# Tuning a minibinder against Micrococcales MutT

The target was the 8-oxo-dGTP pyrophosphatase MutT from Micrococcales, a member of the NUDIX family; the sequence used may be just one domain of the protein.

Target sequence: MTHAELADDLRGLLTTWPAPTAGQEALRVEYLAHLDAHEAATAKTGPPTHFTASCLVVDAGAEHVLLTLHPKVGRWLQFGGHLEKDDSSVAAGALREALEESGLTAATLQLRPGLAQLDRHALGSGFTRCTEHLDLRWIATAADGAEPVVSDESDDVAWWPVDALPEDMDDSLRSLVELAGRV

Starting minibinder, 65 residues: NRERRAEFYYALYERLKRLRYIYRRRLAEAGGKSARLKFIVFVLYLRIKYARLRYFELTGDDDFR

The predicted pose of the binder on its target:
């Protein structure tokens, strides 16, 4: 898709998404307003506040989550990044980031139906151009025995038990892990 | 101009990431033992770092993830 087509996909996604809480509904309204105000907001090279897509990878029983150690932030995070031209949808962009960063195969990784969570966060002083990410989050299930491929670009990729998550994990990601455990 | 050159390196960065993923998959399918595939994956890693550096030099932007 072009970035214009990704913007249309994102608008359709947000318009029909049944936000699970009042806070998530407020974010849905903010995301739609930002998209209406900034046509280029699906692109990193657009406004400094722009949309990103991410994916929390869980095992079949949702007892473990697969996280990556972010070299700039220094924290364990879900896979994610900027939307790219030729992503076939916003959801496909989230899956692409999970595949690229984990080295898992498309055959071993299945997106759960539907958008799981929105998260709007300001970026810290280590960022030079991006000021806020308007993140859209999916959950994907890895097949039993699927193993990440160590990447030269990643500081680390590792499975974490849901009852022993990294101590510095933010609240929004903790909520996403809890949501993944609910069925 | 400077904007066009920056766009070139950002597009190159995106293409190189997707290409490197393909070769990482081929290396895994070969049991992780192909010296040729290891070298290709490493060269692509270096080219990605170069594309990011060039984009940063042109824009001041190093926010890639």
């Amino acid at each position: 898709m072009t970035h214009a087509e990704l913007a249309d996909d994102l608008r359709g996604l947000l318009t029909t998404w049944p936000a699970p809480t009042a806070g998530q509904e407020a974010l849905r309204v903010e995301y739609l307003a930002h998209l209406d105000a900034h046509e280029a907001a699906t692109a990193k090279t657009g406004p400094p506040t722009h949309f990103t897509a991410s994916c929390l990878v869980v095992d079949a029983g949702a007892e473990h989550v697969l996280l990556t150690l972010h070299p700039k932030v220094g924290r364990w995070l879900q896979f994610g990044g900027h939307l790219e031209k030729d992503d076939s949808s916003v959801a496909a962009g989230a899956l692409r980031e999970a595949l690229e960063e984990s080295g898992l195969t498309a055959a071993t990784l299945q997106l759960r139906p539907g958008l799981a969570q929105l998260d709007r966060h300001a970026l810290g002083s280590g960022f030079t151009r991006c000021t806020e990410h308007l993140d859209l989050r999916w959950i994907a299930t890895a097949a039993d025995g699927a193993e990440p491929v160590v990447s030269d670009e990643s500081d680390d990729v590792a499975w974490w038990p849901v009852d022993a998550l990294p101590e510095d994990m933010d609240d929004s990601l903790r909520s996403l892990v809890e949501l993944a455990g609910r069925v | 101009n400077r904007e066009r050159r920056a766009e070139f390196y950002y597009a190159l960065y995106e293409r190189l990431k997707r290409l490197r993923y393909i070769y990482r998959r081929r290396l895994a399918e070969a049991g992780g033992k192909s010296a040729r595939l290891k070298f290709i994956v490493f060269v692509l890693y270096l080219r990605i770092k170069y594309a990011r550096l060039r984009y940063f030099e042109l824009t001041g932007d190093d926010d890639f993830r």

The site on the target included an acidic patch (Glu84, Glu97, Glu100 and Glu101) and a loop running from Val149 to Asp155. It also took in Lys44, Lys72, several histidines and the loop around Thr128. The starting binder met this surface with two helices and a C-terminal tail.

All structures and binding outcomes here were computational predictions, and none was measured. Each mutant was built on the best design so far, called the template, and compared with it. Edits always refer to binder residues.

## 1. Glu14Arg

Glu14Arg scored above the starting design and became the template. In the binder's first helix, Glu14 had rested against target Glu84, putting like charges close together. Arginine kept that packing and formed salt bridges with target Glu84 and Glu100, while binder Tyr10 gained a hydrogen bond to the same Glu84.

There were costs: the arginine lay near target Arg96, and binder Lys17 and Arg18 lost their bridges to target Glu84. Turning repulsion into attraction probably outweighed them.

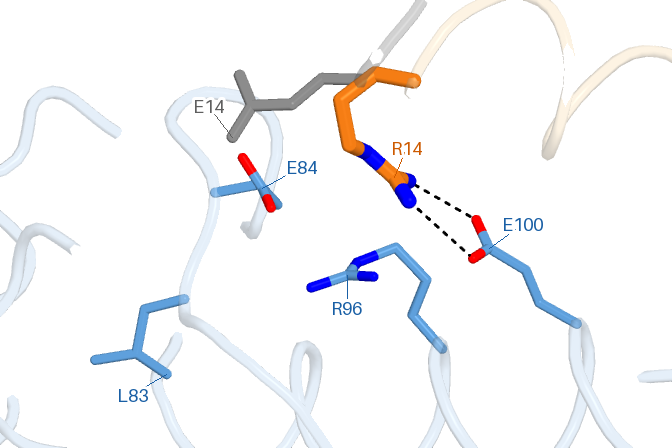
Glu14Arg beside target Glu84, Arg96 and Glu100, with the old side chain in gray, the new one in orange and target residues in blue. Each close-up shows one of several predicted models, with close polar atoms joined by dashes; the text goes by what most predictions agree on, which may be fewer bonds.

## 2. Asp62Tyr

Asp62Tyr came out far behind in the prediction and was dropped. This aspartate in the binder's tail had formed a salt bridge with target Lys72. A bulky, neutral tyrosine could not supply that charge, which may account for the loss. The mutant could not be placed reliably on the target, so its new contacts were unknown.

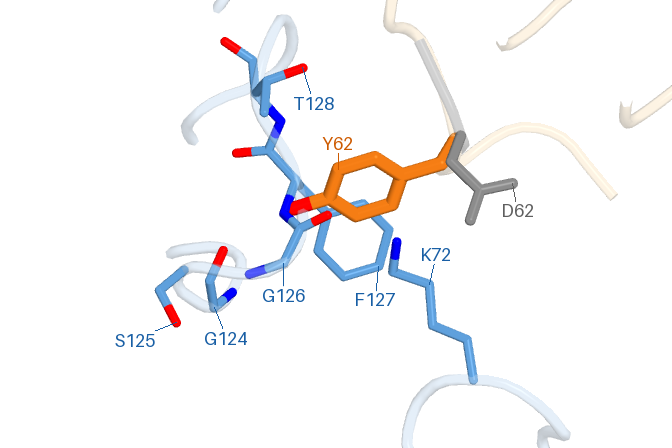
Asp62Tyr laid onto the template's pose, near target Lys72, Phe127 and Thr128.

## 3. Arg24Tyr/Ala28Ile/Phe42Gln/Asp61Phe

Arg24Tyr/Ala28Ile/Phe42Gln/Asp61Phe was inferior by the score, so the template stayed. Binder Arg24, in the first helix, had hydrogen-bonded to the backbone of target Glu100, Glu101 and Val149. Tyrosine bonded instead along target Glu147 to Val149, and the nearby Ile28 of the binder only grazed the surface.

In the second helix, Gln42 lost the phenylalanine's packing against target Glu153. In the tail, Phe61 exchanged a salt bridge with target Lys44 for packing along target Leu123 to Gly126. The binder also shifted as a whole, and no single edit could be blamed.

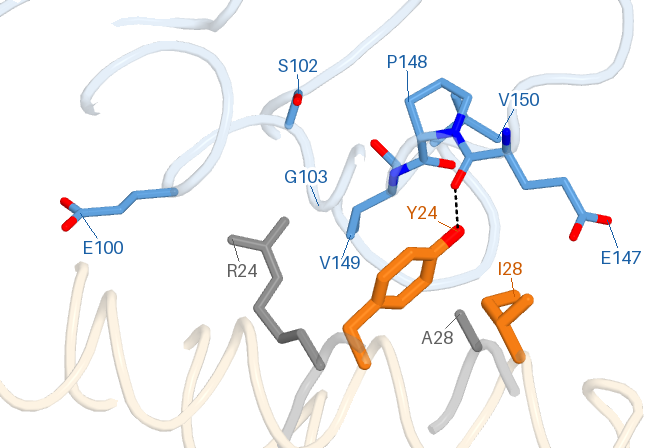
Arg24Tyr and Ala28Ile with target Glu100, Gly103 and Glu147 to Val150.

## 4. Arg20Asn

Arg20Asn was predicted to be helpful and was carried forward. Neither side chain did much directly from this spot in the first helix: arginine brushed target Ser151 and Ser154, and asparagine brushed Ser151.

The differences lay nearby. Binder Lys17 gained a salt bridge with target Glu153, and binder Arg24 and Tyr45 settled against target Ser151 and Asp152, respectively, although some packing was lost elsewhere. Removing a long, mostly idle positive side chain may have let its neighbors fit better.

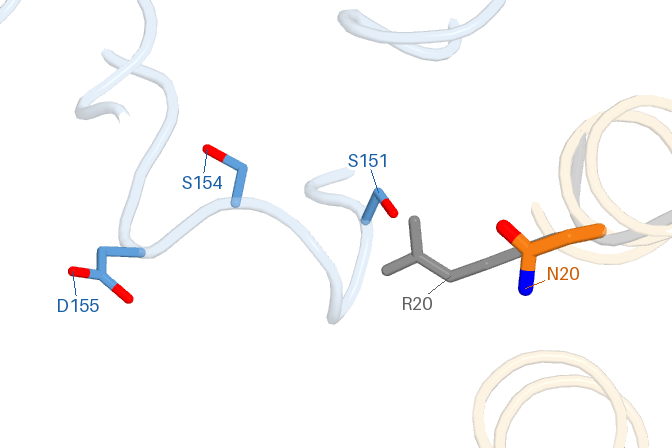
Arg20Asn opposite target Ser151, Ser154 and Asp155.

## 5. Tyr13Arg

Tyr13Arg scored far below the template and was not kept. The tyrosine, in the first helix, had made only glancing contact with target Glu153, and the arginine hardly reached target Glu84, so direct contacts did not explain the size of the drop.

The binder moved, however, and its Lys17 left target Glu153 for Glu97 and Glu100. The ring may have helped to set the binder's position. Extra positive charge near the acidic patch was evidently no guarantee of a gain.

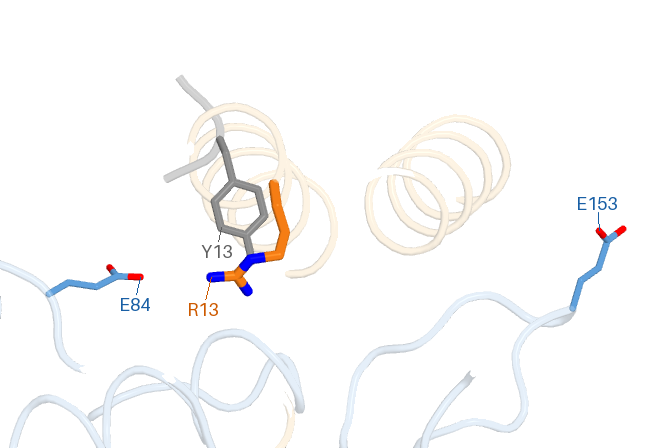
Tyr13Arg with target Glu84 and Glu153.

## 6. Tyr21Met/Arg24Glu/Gly60Trp/Asp62Gln

The prediction put Tyr21Met/Arg24Glu/Gly60Trp/Asp62Gln far behind, and it was discarded. No trustworthy pose emerged, leaving only the old contacts as a guide. Binder Tyr21 had lain against target Leu99, Glu100, Gly103 and Leu104, while binder Arg24 donated hydrogen bonds to the target backbone, which a charged glutamate cannot do.

In the tail, Gly60 and Asp62 had both hydrogen-bonded to target Thr128, with the aspartate also paired to target Lys72. Disturbing the helix and tail together probably removed too much support.

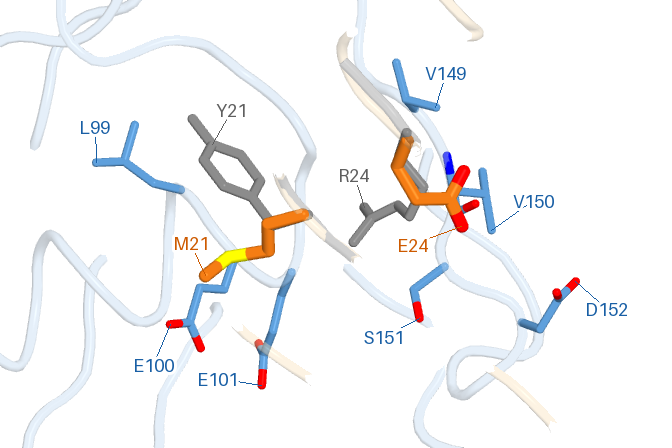
Tyr21Met and Arg24Glu laid onto the template's pose, near target Leu99 to Glu101 and Val149 to Asp152.

## 7. Asp63Ala

Asp63Ala was predicted to be very harmful, leaving the template unchanged. This tail aspartate had hydrogen-bonded to target His50, His82 and His133 and nestled against target Phe127 and Cys130. Alanine only skimmed target Gly81 and His82, and the binder changed position.

A carboxylate can accept hydrogen bonds from several directions, whereas a methyl group accepts none. The result suggested that Asp63 anchored the tail among the target's histidines.

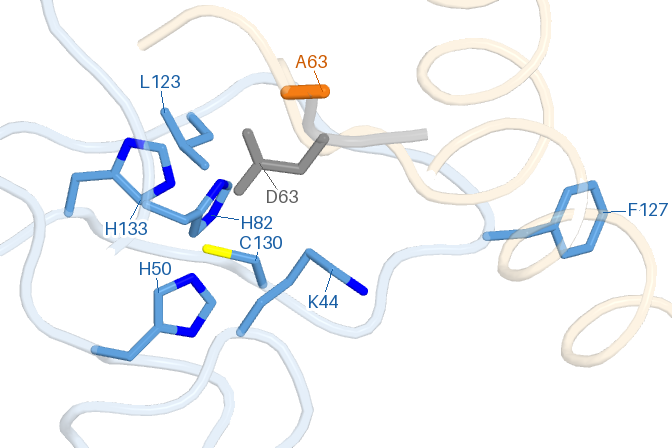
Asp63Ala among target His50, His82, Phe127, Cys130 and His133.

## 8. Leu27Asn/Arg52Lys/Leu53Met

Leu27Asn/Arg52Lys/Leu53Met came out ahead in the prediction, and all three edits entered the template. Binder positions 27 and 53, in the first and second helices, had no lasting target contact before or after. Binder Lys52 simply kept the arginine's salt bridge with target Glu153.

In the tail, Asp62 gained packing against target Phe127, and the backbone of Arg65 bonded to target His82, while the helices gave up some contact. These changes did not clearly explain the gain or single out an edit.

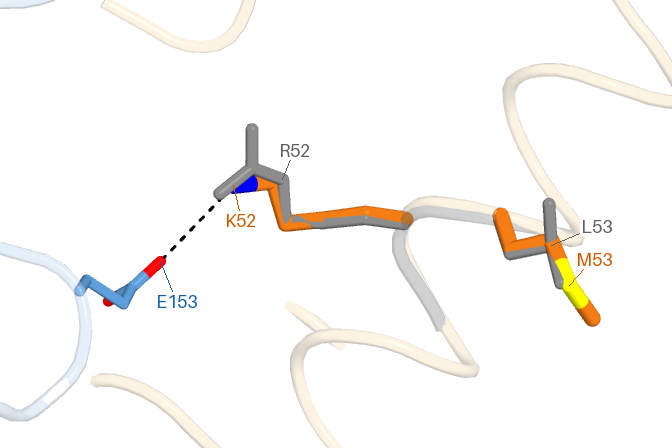
Arg52Lys and Leu53Met with target Glu153.

## 9. Arg24Asn

With Arg24Asn, the design scored below the template, so arginine was retained. It had hydrogen-bonded to the backbone of target Glu100 and Val149, linking separate parts of the site. Asparagine kept the packing against target Ser151 but lost those bonds.

Asparagine can donate hydrogen bonds too, but was probably too short here. Together with the earlier mutants carrying tyrosine or glutamate, this pointed to a preference for arginine's reach and broad donor group.

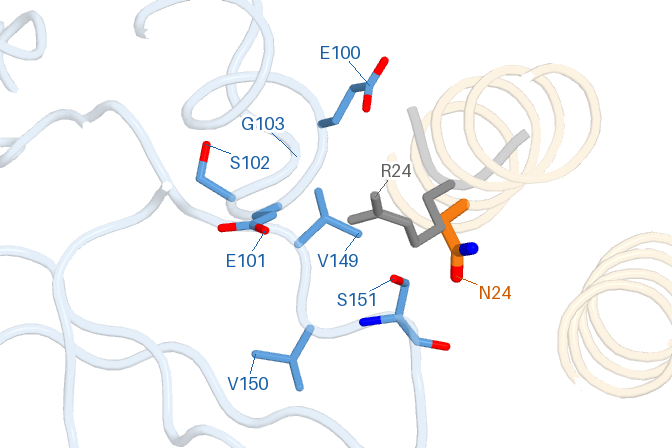
Arg24Asn with target Glu100 to Gly103 and Val149 to Ser151.

## 10. Leu16Ser/Tyr45Lys/Leu46Glu/Arg54Lys

Leu16Ser/Tyr45Lys/Leu46Glu/Arg54Lys was superior by the score and became the template. Of the edited positions, only 45, in the second helix, touched the target consistently. Tyrosine had leaned on target Asp152 and Glu153, whereas lysine formed salt bridges with target Asp152 and Asp155 and a hydrogen bond to target Ser154.

Binder Lys17 also switched from target Glu153 to Glu97 and Glu101, binder Asn20 bonded to target Ser151, and binder Lys52 lost its salt bridge. A positive charge facing the acidic loop was a plausible reason for the gain, but Tyr45Lys was never tested alone.

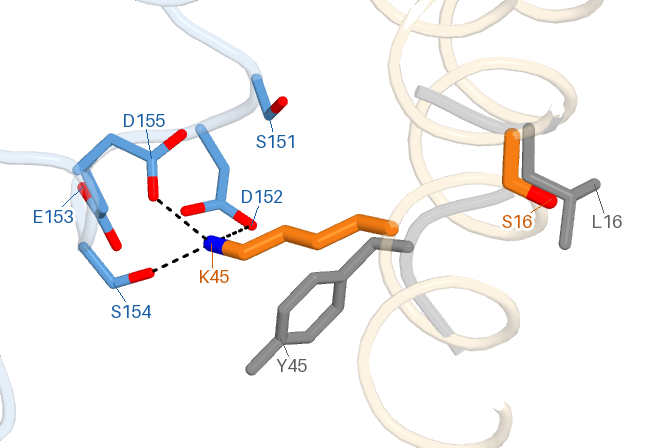
Tyr45Lys and Leu16Ser with the target loop from Ser151 to Asp155.

## 11. Tyr10Glu/Ala28Ile/Phe64Leu

Tyr10Glu/Ala28Ile/Phe64Leu fell far behind in the prediction and was set aside. Binder Tyr10, in the first helix, had packed against target Lys44 and Glu84 and hydrogen-bonded to the latter. Glutamate kept only marginal contact, and binder Arg14 lost its bridge to target Glu100.

Binder Ile28 and Leu64 preserved their predecessors' packing against target Val149 and Lys44, respectively. That made the exchange of a ring for a negative charge near target Glu84 the likeliest cause, though it was not isolated.

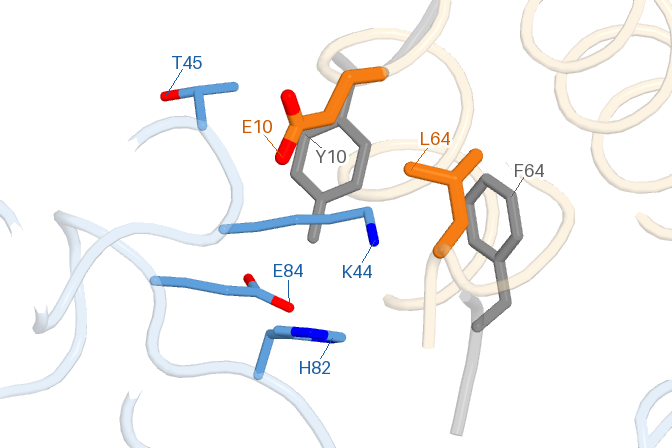
Tyr10Glu and Phe64Leu near target Lys44, Thr45, His82 and Glu84.

## 12. Tyr10Asp/Arg24Asn/Arg25Trp/Asp62Tyr

By the score, Tyr10Asp/Arg24Asn/Arg25Trp/Asp62Tyr was far inferior, and none of its edits was kept. Its placement was too uncertain to read new contacts. Arg24Asn and Asp62Tyr had each been unfavorable alone. The other edits removed the ring lying against target Lys44 and Glu84 and an arginine bonded to the backbone of target Gly103, so several losses may have added up.

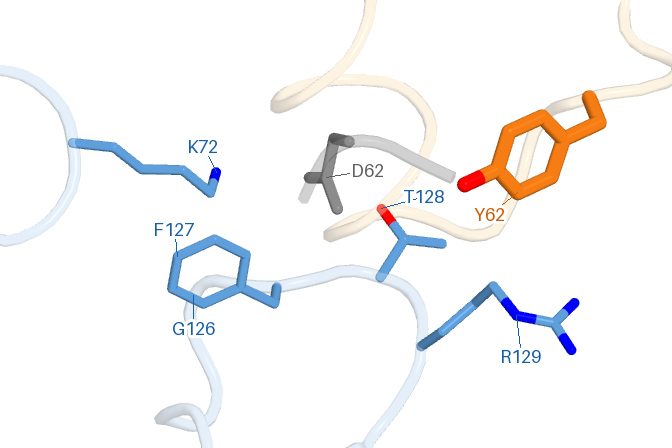
Asp62Tyr in this mutant, laid onto the template's pose near target Lys72 and Gly126 to Arg129.

## 13. Asn1Ser/Arg26Leu/Phe39Arg/Arg47Met

Asn1Ser/Arg26Leu/Phe39Arg/Arg47Met scored about level with the template and was not adopted. These positions, at the binder's N-terminus and in both helices, made no persistent target contact in either version, which probably explained the tolerance. Elsewhere, binder Arg18 gained a salt bridge with target Glu100, while binder Tyr55 and Phe56 lost their packing.

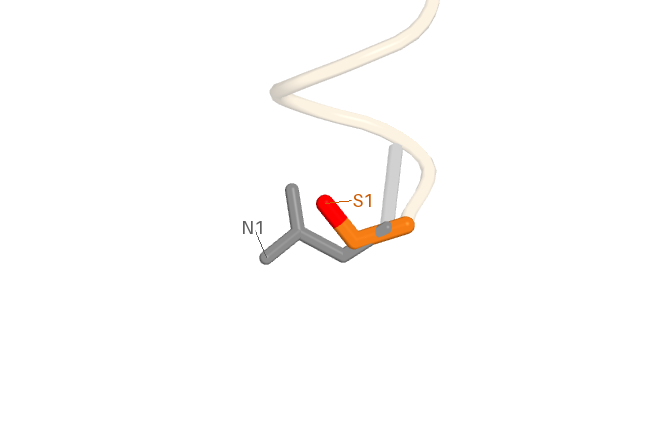
Asn1Ser, with no target residue close enough to be drawn.

## 14. Arg65Ala

Arg65Ala was predicted to be harmless but offered no clear gain, so the template stood. The binder's terminal arginine had rested on target Gly80 and Gly81, with no salt bridge in this template. Alanine still touched Gly81, and its backbone hydrogen-bonded to target His70. The long, charged side chain therefore seemed dispensable.

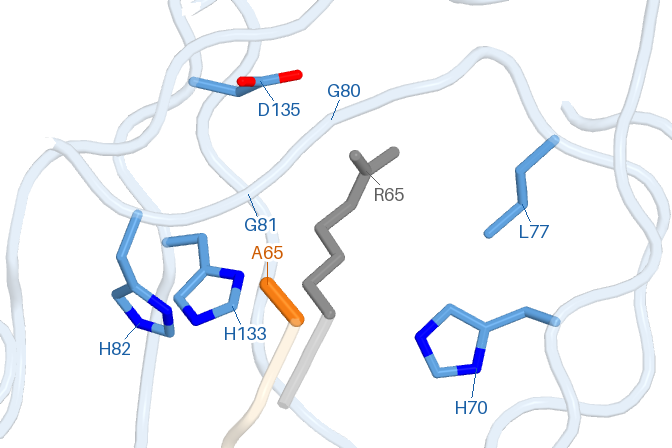
Arg65Ala near target His70, Gly80, Gly81 and His82.

## 15. Asn20Glu/Arg25Lys/Val41Ile/Phe56Ala

Asn20Glu/Arg25Lys/Val41Ile/Phe56Ala scored far below the template and was rejected. Binder Glu20 lost the asparagine's hydrogen bond to target Ser151. Binder Lys25 kept the positive charge but lost the bond to the backbone of target Gly103, along with most of the packing there and at target Thr105.

In the second helix, Ile41 scarcely met target Ser151, where valine had packed, and Ala56 no longer reached target Thr128. Every edit weakened a contact, but their shares of the loss could not be separated.

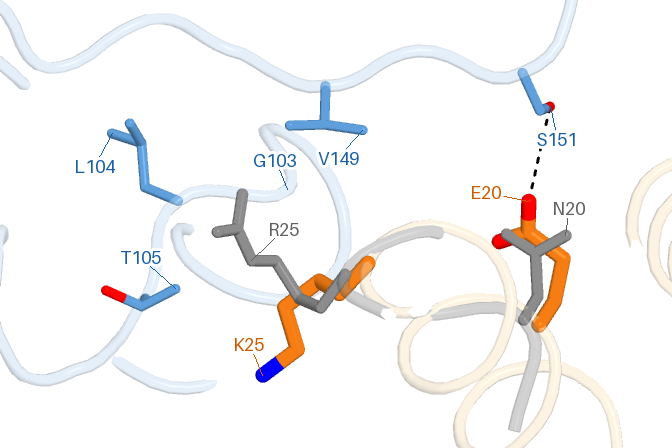
Arg25Lys and Asn20Glu with target Gly103, Thr105, Val149 and Ser151.

## The resulting design and what the predictions favored

The best design was mutant 10, which scored far above the start. It carried Glu14Arg/Leu16Ser/Arg20Asn/Leu27Asn/Tyr45Lys/Leu46Glu/Arg52Lys/Leu53Met/Arg54Lys, and its interface was predicted with confidence.

Final sequence: NRERRAEFYYALYRRSKRLNYIYRRRNAEAGGKSARLKFIVFVLKERIKYAKMKYFELTGDDDFR

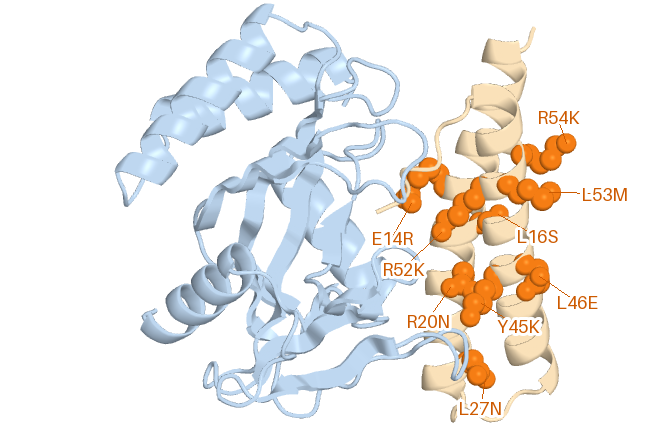
The whole final complex, with the target in pale blue, the binder in pale orange and side chains that differ from the start as orange spheres.

On the binder's helices, the predictions favored well-placed positive charges: Arg14 facing target Glu84 and Glu100, Lys17 facing target Glu97 and Glu101, and Lys45 facing target Asp152 and Asp155. Of these, only Arg14 was tested alone. They also favored a small polar asparagine at binder position 20 and an arginine at 24, long enough to bond to the target backbone. Contacts and combined edits gave less direct support for binder Arg25 as another donor, and for aromatic packing by binder Tyr10, Tyr21 and Phe56.

In the binder's tail, the preference was for short acidic side chains, especially Asp62 at target Lys72 and Asp63 among the target histidines, and probably Asp61 at target Lys44.

The predictions argued against stripping those carboxylates, shortening binder Arg24 or replacing binder Tyr13 with arginine, despite how little that tyrosine touched the target. Binder positions 1, 26, 39, 47 and 65 tolerated the edits tried and looked like the safest places to vary.